Nanobody designs against S100-A13

The target is protein S100-A13 from Caniformia: MAAEPLTELEAAIETVVTTFFTFAGQEGRKGSLSIHEFRELVTQQLPHLLKDVGSLDEKMKSLDVNQDSELKFHEYWRLIGELAKEIQKERALEIRKK

The starting nanobody, numbered sequentially along its chain: QVQLVESGGGLVQAGGSLRLSCTASGRDSSINSAAWFRQAPGKEREFLATVNLNYGYTYYMDSVKGRFTISRDKGKNTVYLQMDSLKPEDTAVYYCTAVSFYPGPKRYWGQGTQVTVSS

Here is the predicted structure of the unmutated complex.
Amino acid sequence: MAAEPLTELEAAIETVVTTFFTFAGQEGRKGSLSIHEFRELVTQQLPHLLKDVGSLDEKMKSLDVNQDSELKFHEYWRLIGELAKEIQKERALEIRKK
Amino acid sequence: QVQLVESGGGLVQAGGSLRLSCTASGRDSSINSAAWFRQAPGKEREFLATVNLNYGYTYYMDSVKGRFTISRDKGKNTVYLQMDSLKPEDTAVYYCTAVSFYPGPKRYWGQGTQVTVSS
């Protein structure tokens, strides 16, 4: 056997990572998201979790620690963590209802 | 394996219009989203517009907003760029690109089509 398939959780993590590199580096530096690449990623892949479109520039600025108008992978990962926390909060409210 | 085939480029006078098409083909050629980029001689490639093939959400660069319109025909796996009020500074090679999530996220590029806008 050449390689074992990823589990569902492993595949989900791989998708998050691969999505970054699929959108990054298309118009500028490889390995980071320009503001335009960030907007492409968010509007096309996260439209229901990041519904406040009017604040995308502010979100980019808050994630961009060194203020070079590009997001490195760790800054993108911070966004993913923020989204996961929002999902966890919604799940906690549903569990409490039972 | 997705192949993107672009068409519709050419020479046009300033103020004129062109419609670019991009069709995805190949085995398992579903695309999730698509975009148009362009590259003028001596410049870096720049993003112009994107569309989600499932939901129709769009986003445009300010430099083309109101003049260019991206659209899709999901049934034909095709994306369009309608370019109106063309200016000489729009002269570039225009590239179609698409993202597919099957079997995992991957971006594909077309070979480009030349658009030349004369004054």
């Amino acid at each position: 056997m050449a390689a074992e398939p990823l589990t569902e959780l492993e595949a989900a993590i791989e998708t998050v990572v691969t999505t970054f590199f699929t959108f990054a580096g298309q118009e500028g530096r490889k390995g980071s998201l320009s503001i335009h690449e960030f907007r492409e990623l968010v509007t096309q892949q996260l439209p229901h979790l990041l519904k406040d479109v009017g604040s995308l520039d502010e979100k980019m600025k808050s994630l961009d620690v060194n203020q070079d108008s590009e997001l490195k992978f760790h800054e993108y990962w911070r966004l993913i963590g923020e989204l996961a926390k929002e999902i966890q909060k919604e799940r906690a409210l549903e569990i409490r209802k039972k | 394996q997705v192949q993107l085939v672009e068409s519709g480029g050419g020479l046009v006078q300033a103020g004129g219009s062109l419609r670019l098409s991009c069709t995805a083909s190949g085995r398992d050629s579903s695309i999730n989203s698509a975009a148009w980029f362009r590259q003028a001689p001596g410049k870096e490639r720049e993003f112009l517009a994107t569309v989600n093939l499932n939901y129709g959400y769009t986003y445009y660069m300010d430099s083309v907003k109101g003049r260019f319109t991206i659209s899709r025909d999901k049934g034909k796996n095709t994306v369009y760029l309608q370019m109106d009020s063309l200016k000489p500074e729009d002269t570039a090679v225009y590239y179609c690109t698409a993202v597919s999530f099957y079997p995992g996220p991957k971006r594909y590029w077309g070979q480009g089509t030349q658009v030349t806008v004369s004054s």

All structures and effects on binding described here are computed predictions, and none has been measured.

The first design carries V51Y in the nanobody's CDR2, and its predicted affinity is lower than that of the start. V51 only grazes target Q44, and with tyrosine there the model cannot place the nanobody with confidence. So faint a contact says little about the cause, though the large ring may disturb the packing that supports CDR2. The starting sequence remains the current lead.

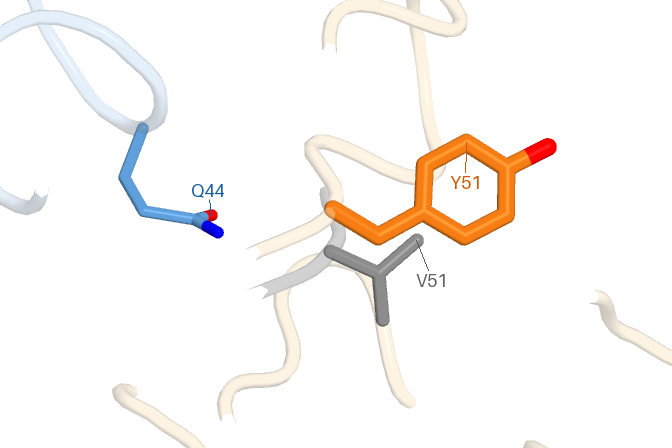
V51Y beside target Q44, with the old side chain in gray, the new one in orange and the target in blue. Dashes in these pictures mark polar contacts in a single prediction; the text goes by what most predictions agree on, which may be fewer bonds.

F101Y, in CDR3, is predicted to improve binding. The phenylalanine rests against target T15 and Q45. Tyrosine keeps those contacts and adds a hydrogen bond to target T19. The two side chains differ only by a hydroxyl, so the gain probably comes from giving this threonine a polar partner while preserving the ring's fit. This design becomes the current lead, and Y101 is carried forward.

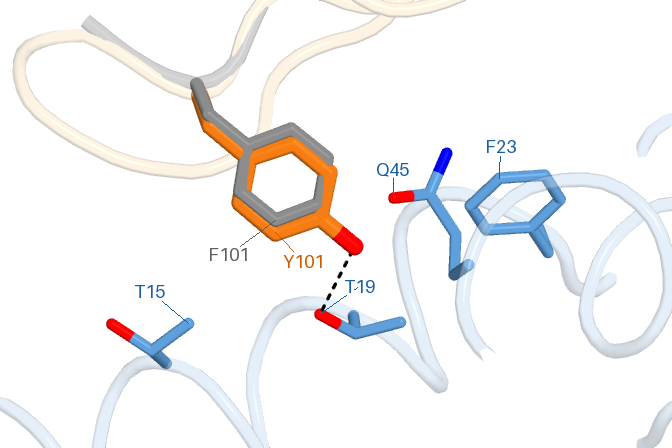
F101Y with target T15, T19, F23 and Q45.

With Y59D in CDR2, predicted affinity is far lower. In the current lead, Y59 hydrogen-bonds to target R39 and lies against R39 and T43. Aspartate might seem a natural partner for an arginine, yet no reliable binding pose emerges. It is short and charged, and probably cannot replace the broad surface that the ring offers this helix. Y59 stays.

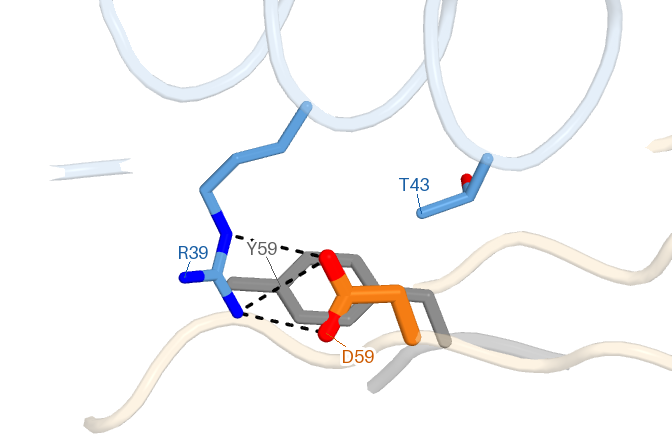
Y59D with target R39 and T43.

Y55K, also in CDR2, makes the nanobody much less likely to bind, by the model. Y55 sits against H48 in a target loop, whereas the lysine variant has no well-defined placement. A flat aromatic ring is a good neighbor for histidine, and a flexible, positively charged chain is plausibly a poor substitute. The mutation is dropped.

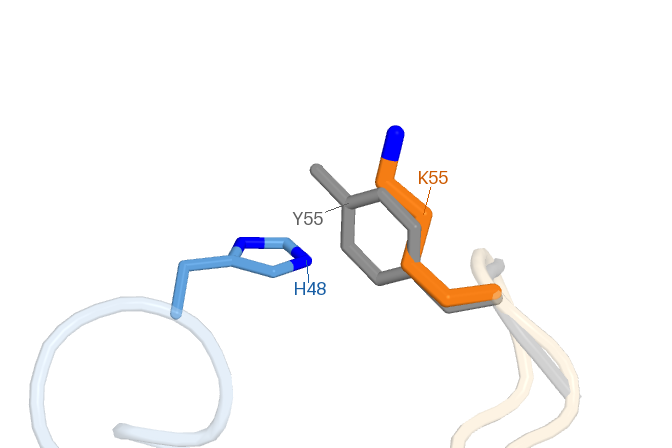
Y55K laid onto the current lead's pose, with target H48.

The CDR3 mutation P105H is predicted to impair binding severely. P105 nestles against target T15 and T18, and its backbone hydrogen-bonds to T22. With histidine, the model is unsure how the proteins meet. Proline is compact and restricts the backbone, so replacing it may both loosen the loop and crowd the target helix. The current lead keeps P105.

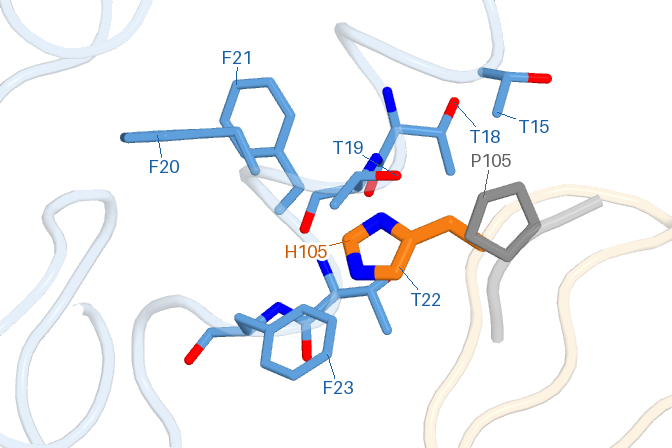
P105H laid onto the current lead's pose, with the target stretch that includes T15, T18 and T22.

A35V in CDR1 gives a much lower predicted affinity. A35 makes only glancing contact with target E40, and the valine variant yields no dependable complex. The lost contact is too slight to explain this. More likely, the alanine occupies a tight space with no room for a branched side chain. A35 is retained.

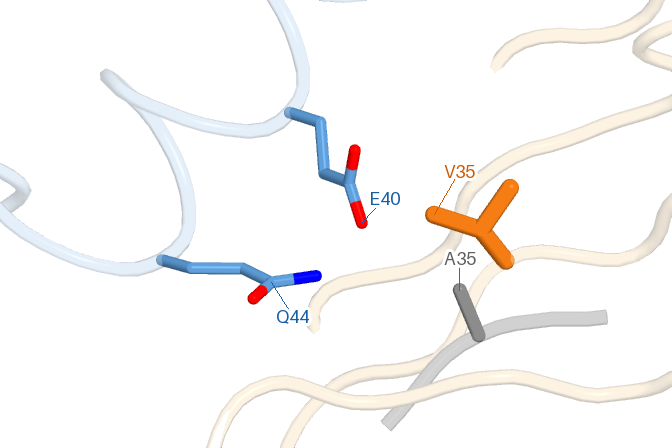
A35V with target E40 and Q44.

For S33G, also in CDR1, predicted affinity is far higher. The serine presses against target Q44, while the glycine hardly reaches it, and the surrounding contacts rearrange. The backbone of nanobody A34 now hydrogen-bonds to Q44. Nanobody T50 exchanges its packing against Q44 for a hydrogen bond and gains contact with target T43. Meanwhile, the backbones of nanobody N52 and Y57 lose their hydrogen bonds to Q44.

Removing the side chain seems to give Q44 room to settle among better partners, and glycine's backbone freedom may help. This design becomes the current lead, carrying G33 and Y101.

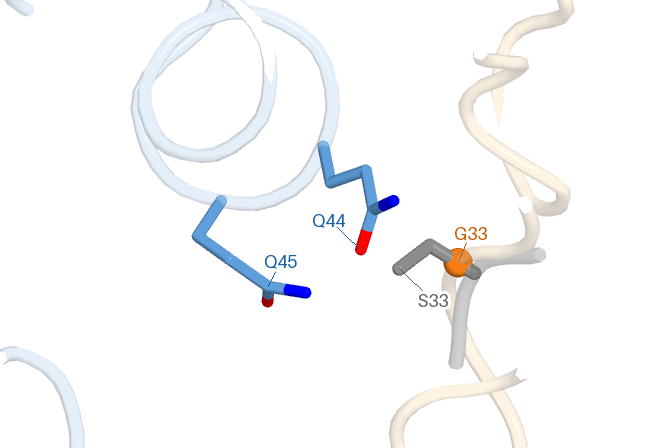
S33G with target Q44 and Q45.

Y59K is predicted to weaken binding greatly. In the new lead, Y59 still covers target R39 and T43, but its hydrogen bond goes to H36. The model finds no convincing arrangement for the lysine variant. Lysine lacks the ring and brings a positive charge near R39. Since aspartate also fares badly here, the sign of the charge is unlikely to be the whole explanation. The lead is unchanged.

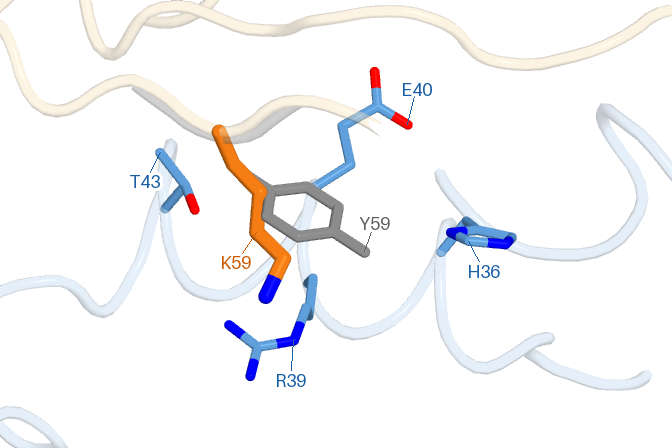
Y59K laid onto the current lead's pose, with target H36, R39, E40 and T43.

A design with A35D is far less likely to bind, according to the model. A35 now lightly brushes target E40 and Q44, and with aspartate the binding mode becomes uncertain. A carboxylate near E40 could be repelled. Valine is also poorly tolerated, however, so limited space is the simpler inference for both. The alanine stays.

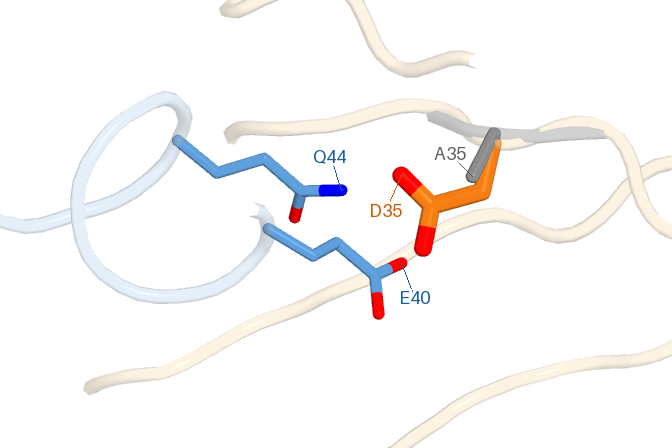
A35D laid onto the current lead's pose, with target E40 and Q44.

Y101L lowers predicted affinity sharply. Y101 lies across target T15, T19 and Q45 and hydrogen-bonds to T19. Leucine still touches T19 and Q45, but loses both the T15 contact and the hydrogen bond. This polar patch appears to suit a flat ring with a hydroxyl better than a branched hydrocarbon. Y101 is kept.

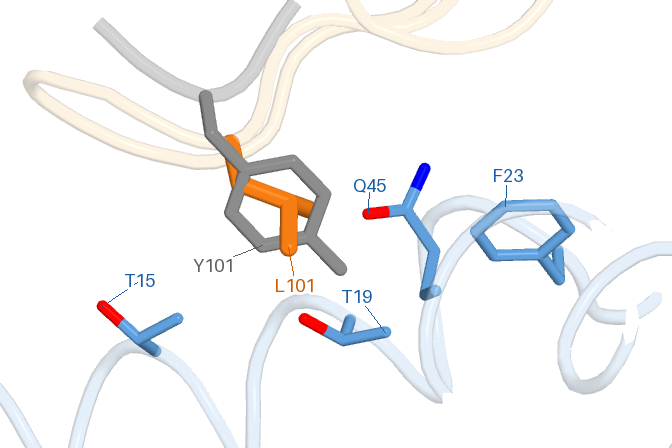
Y101L with target T15, T19, F23 and Q45.

Predicted binding is much weaker with T50D in CDR2. T50 fits against target E40 and T43 and hydrogen-bonds to Q44, while the aspartate variant cannot be positioned reliably. The mutation probably forces a negative charge against E40, and it removes the hydroxyl and methyl groups that suit this partly polar pocket. It is not carried forward.

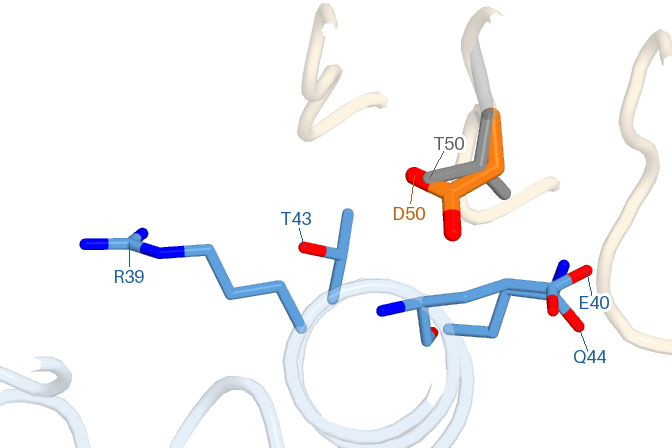
T50D laid onto the current lead's pose, with target R39, E40, T43 and Q44.

Y101G is predicted to impair binding. Glycine makes no consistent contact with the target, so the tyrosine's interactions with T15, T19 and Q45 disappear. Elsewhere, nanobody F37 gains contact with target E40, and P105 gains packing and a backbone hydrogen bond with T22. Nanobody Y57 loses its hydrogen bond to target H48, and Y59 loses contact with T43.

The penalty is smaller than for leucine, although glycine keeps less of the original contact. The new contacts may partly compensate, but they do not fully explain that order. The current lead keeps its tyrosine.

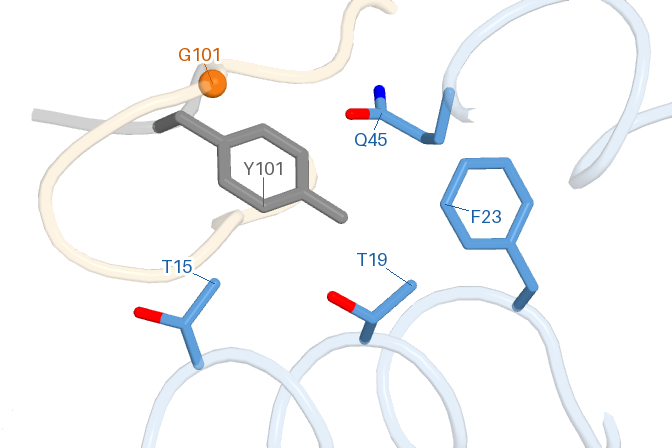
Y101G with target T15, T19, F23 and Q45.

N52H in CDR2 leaves predicted affinity about the same. N52 hydrogen-bonds to the backbone of target T43 and Q44 and rests against Q44, and histidine keeps only the packing. Nanobody A35 and F37 gain contact with target E40, while A34 loses its backbone hydrogen bond to Q44 and Y57 lets go of H48. The gains and losses may roughly cancel, which suggests that the asparagine's hydrogen bonds are replaceable. With no clear benefit from the mutation, N52 stays.

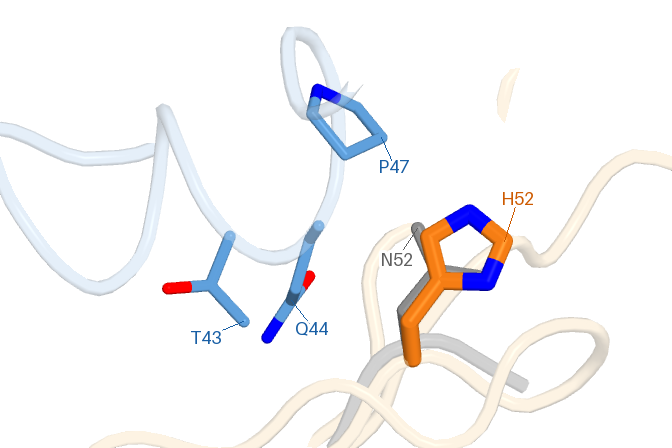
N52H with target T43, Q44 and P47.

With Y59L, the nanobody is less likely to bind, by the model. Leucine preserves the contacts with target R39 and T43 but loses the hydrogen bond to H36. Nanobody N52 also loses its hydrogen bond to the T43 backbone. The setback is milder than with aspartate or lysine, suggesting that uncharged bulk does part of the tyrosine's job, with the ring and hydroxyl supplying the rest. The mutation is set aside.

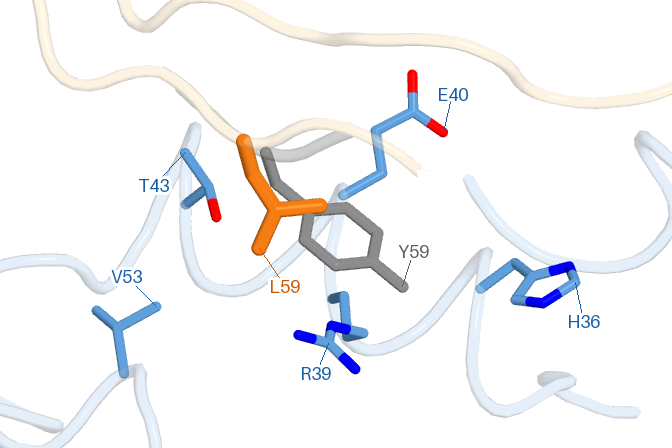
Y59L with target H36, R39, E40, T43 and V53.

Y59R brings a large drop in predicted affinity. Where tyrosine engages target H36, R39 and T43, arginine leaves the model without a trustworthy pose. Arginine is large and can form hydrogen bonds, but it would put a positive charge beside R39. Taken together, the variants at this position point to a preference for a neutral side chain with a broad surface. Y59 remains in the lead.

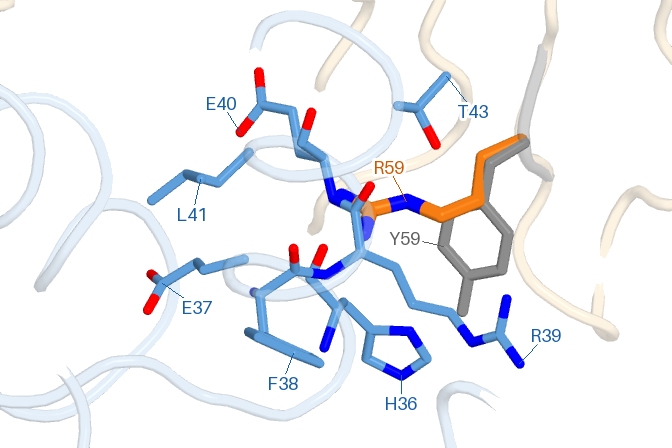
Y59R laid onto the current lead's pose, with the target helix around H36, R39, E40 and T43.

In CDR3, R107N is predicted to impair binding heavily. R107 forms a salt bridge with target E40, hydrogen-bonds to the backbone of T22 and lies along Q26. The asparagine variant has no clearly defined binding mode. Being short and neutral, asparagine cannot form the salt bridge and probably cannot span these separate parts of the target. R107 is retained.

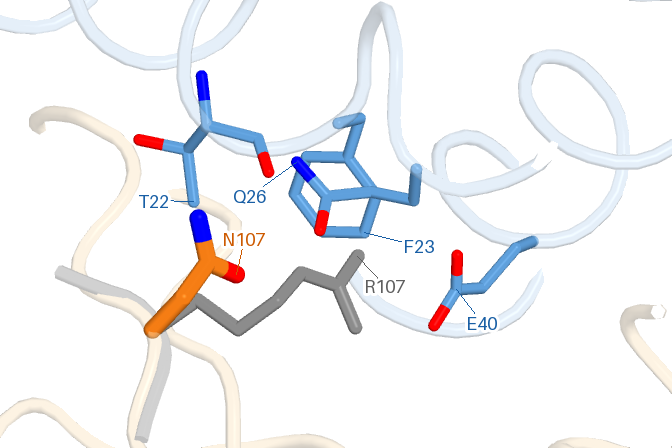
R107N laid onto the current lead's pose, with target T22, F23, Q26 and E40.

The best design overall combines S33G and F101Y. Its predicted affinity is far higher than that of the start, although the modelled interface is only moderately confident.

Its sequence is: QVQLVESGGGLVQAGGSLRLSCTASGRDSSINGAAWFRQAPGKEREFLATVNLNYGYTYYMDSVKGRFTISRDKGKNTVYLQMDSLKPEDTAVYYCTAVSYYPGPKRYWGQGTQVTVSS

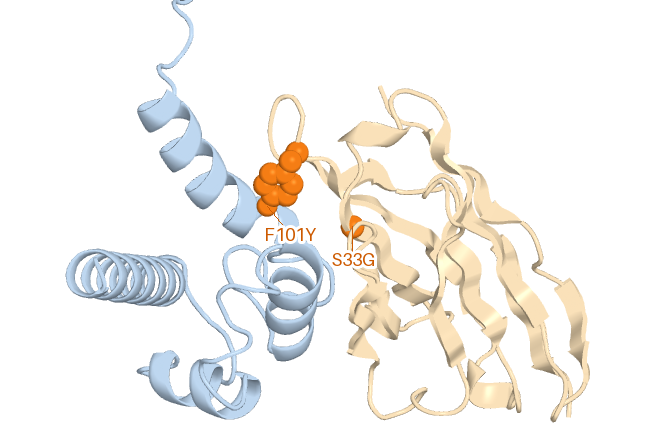
The final complex, with the target in pale blue, the nanobody in pale orange and the mutated positions as orange spheres.

The predictions favor a binder that covers two target helices with neutral, often aromatic side chains. On the helix bearing T15 to F23, they favor tyrosine at nanobody position 101, for its packing and its hydrogen bond to T19, and a compact proline at 105. On the helix bearing H36 to Q45, they favor tyrosine at 59 and a small polar threonine at 50. Arginine at 107 links the two helices and pairs with target E40, while tyrosine at 55 meets the loop at H48. Nanobody N32, F37, R45, F47, Y57, M61, V99 and W109 also contribute contacts, but their preferences are untested.

Around target Q44 and E40, the predictions favor leaving room, with glycine at nanobody position 33 and alanine at 35. Position 52 accepts either asparagine or histidine. They argue against added bulk at 35, 51 or 105, aspartate at 50, lysine at 55 and either charge at 59, and against giving up the ring at 101 or the long, positive side chain at 107.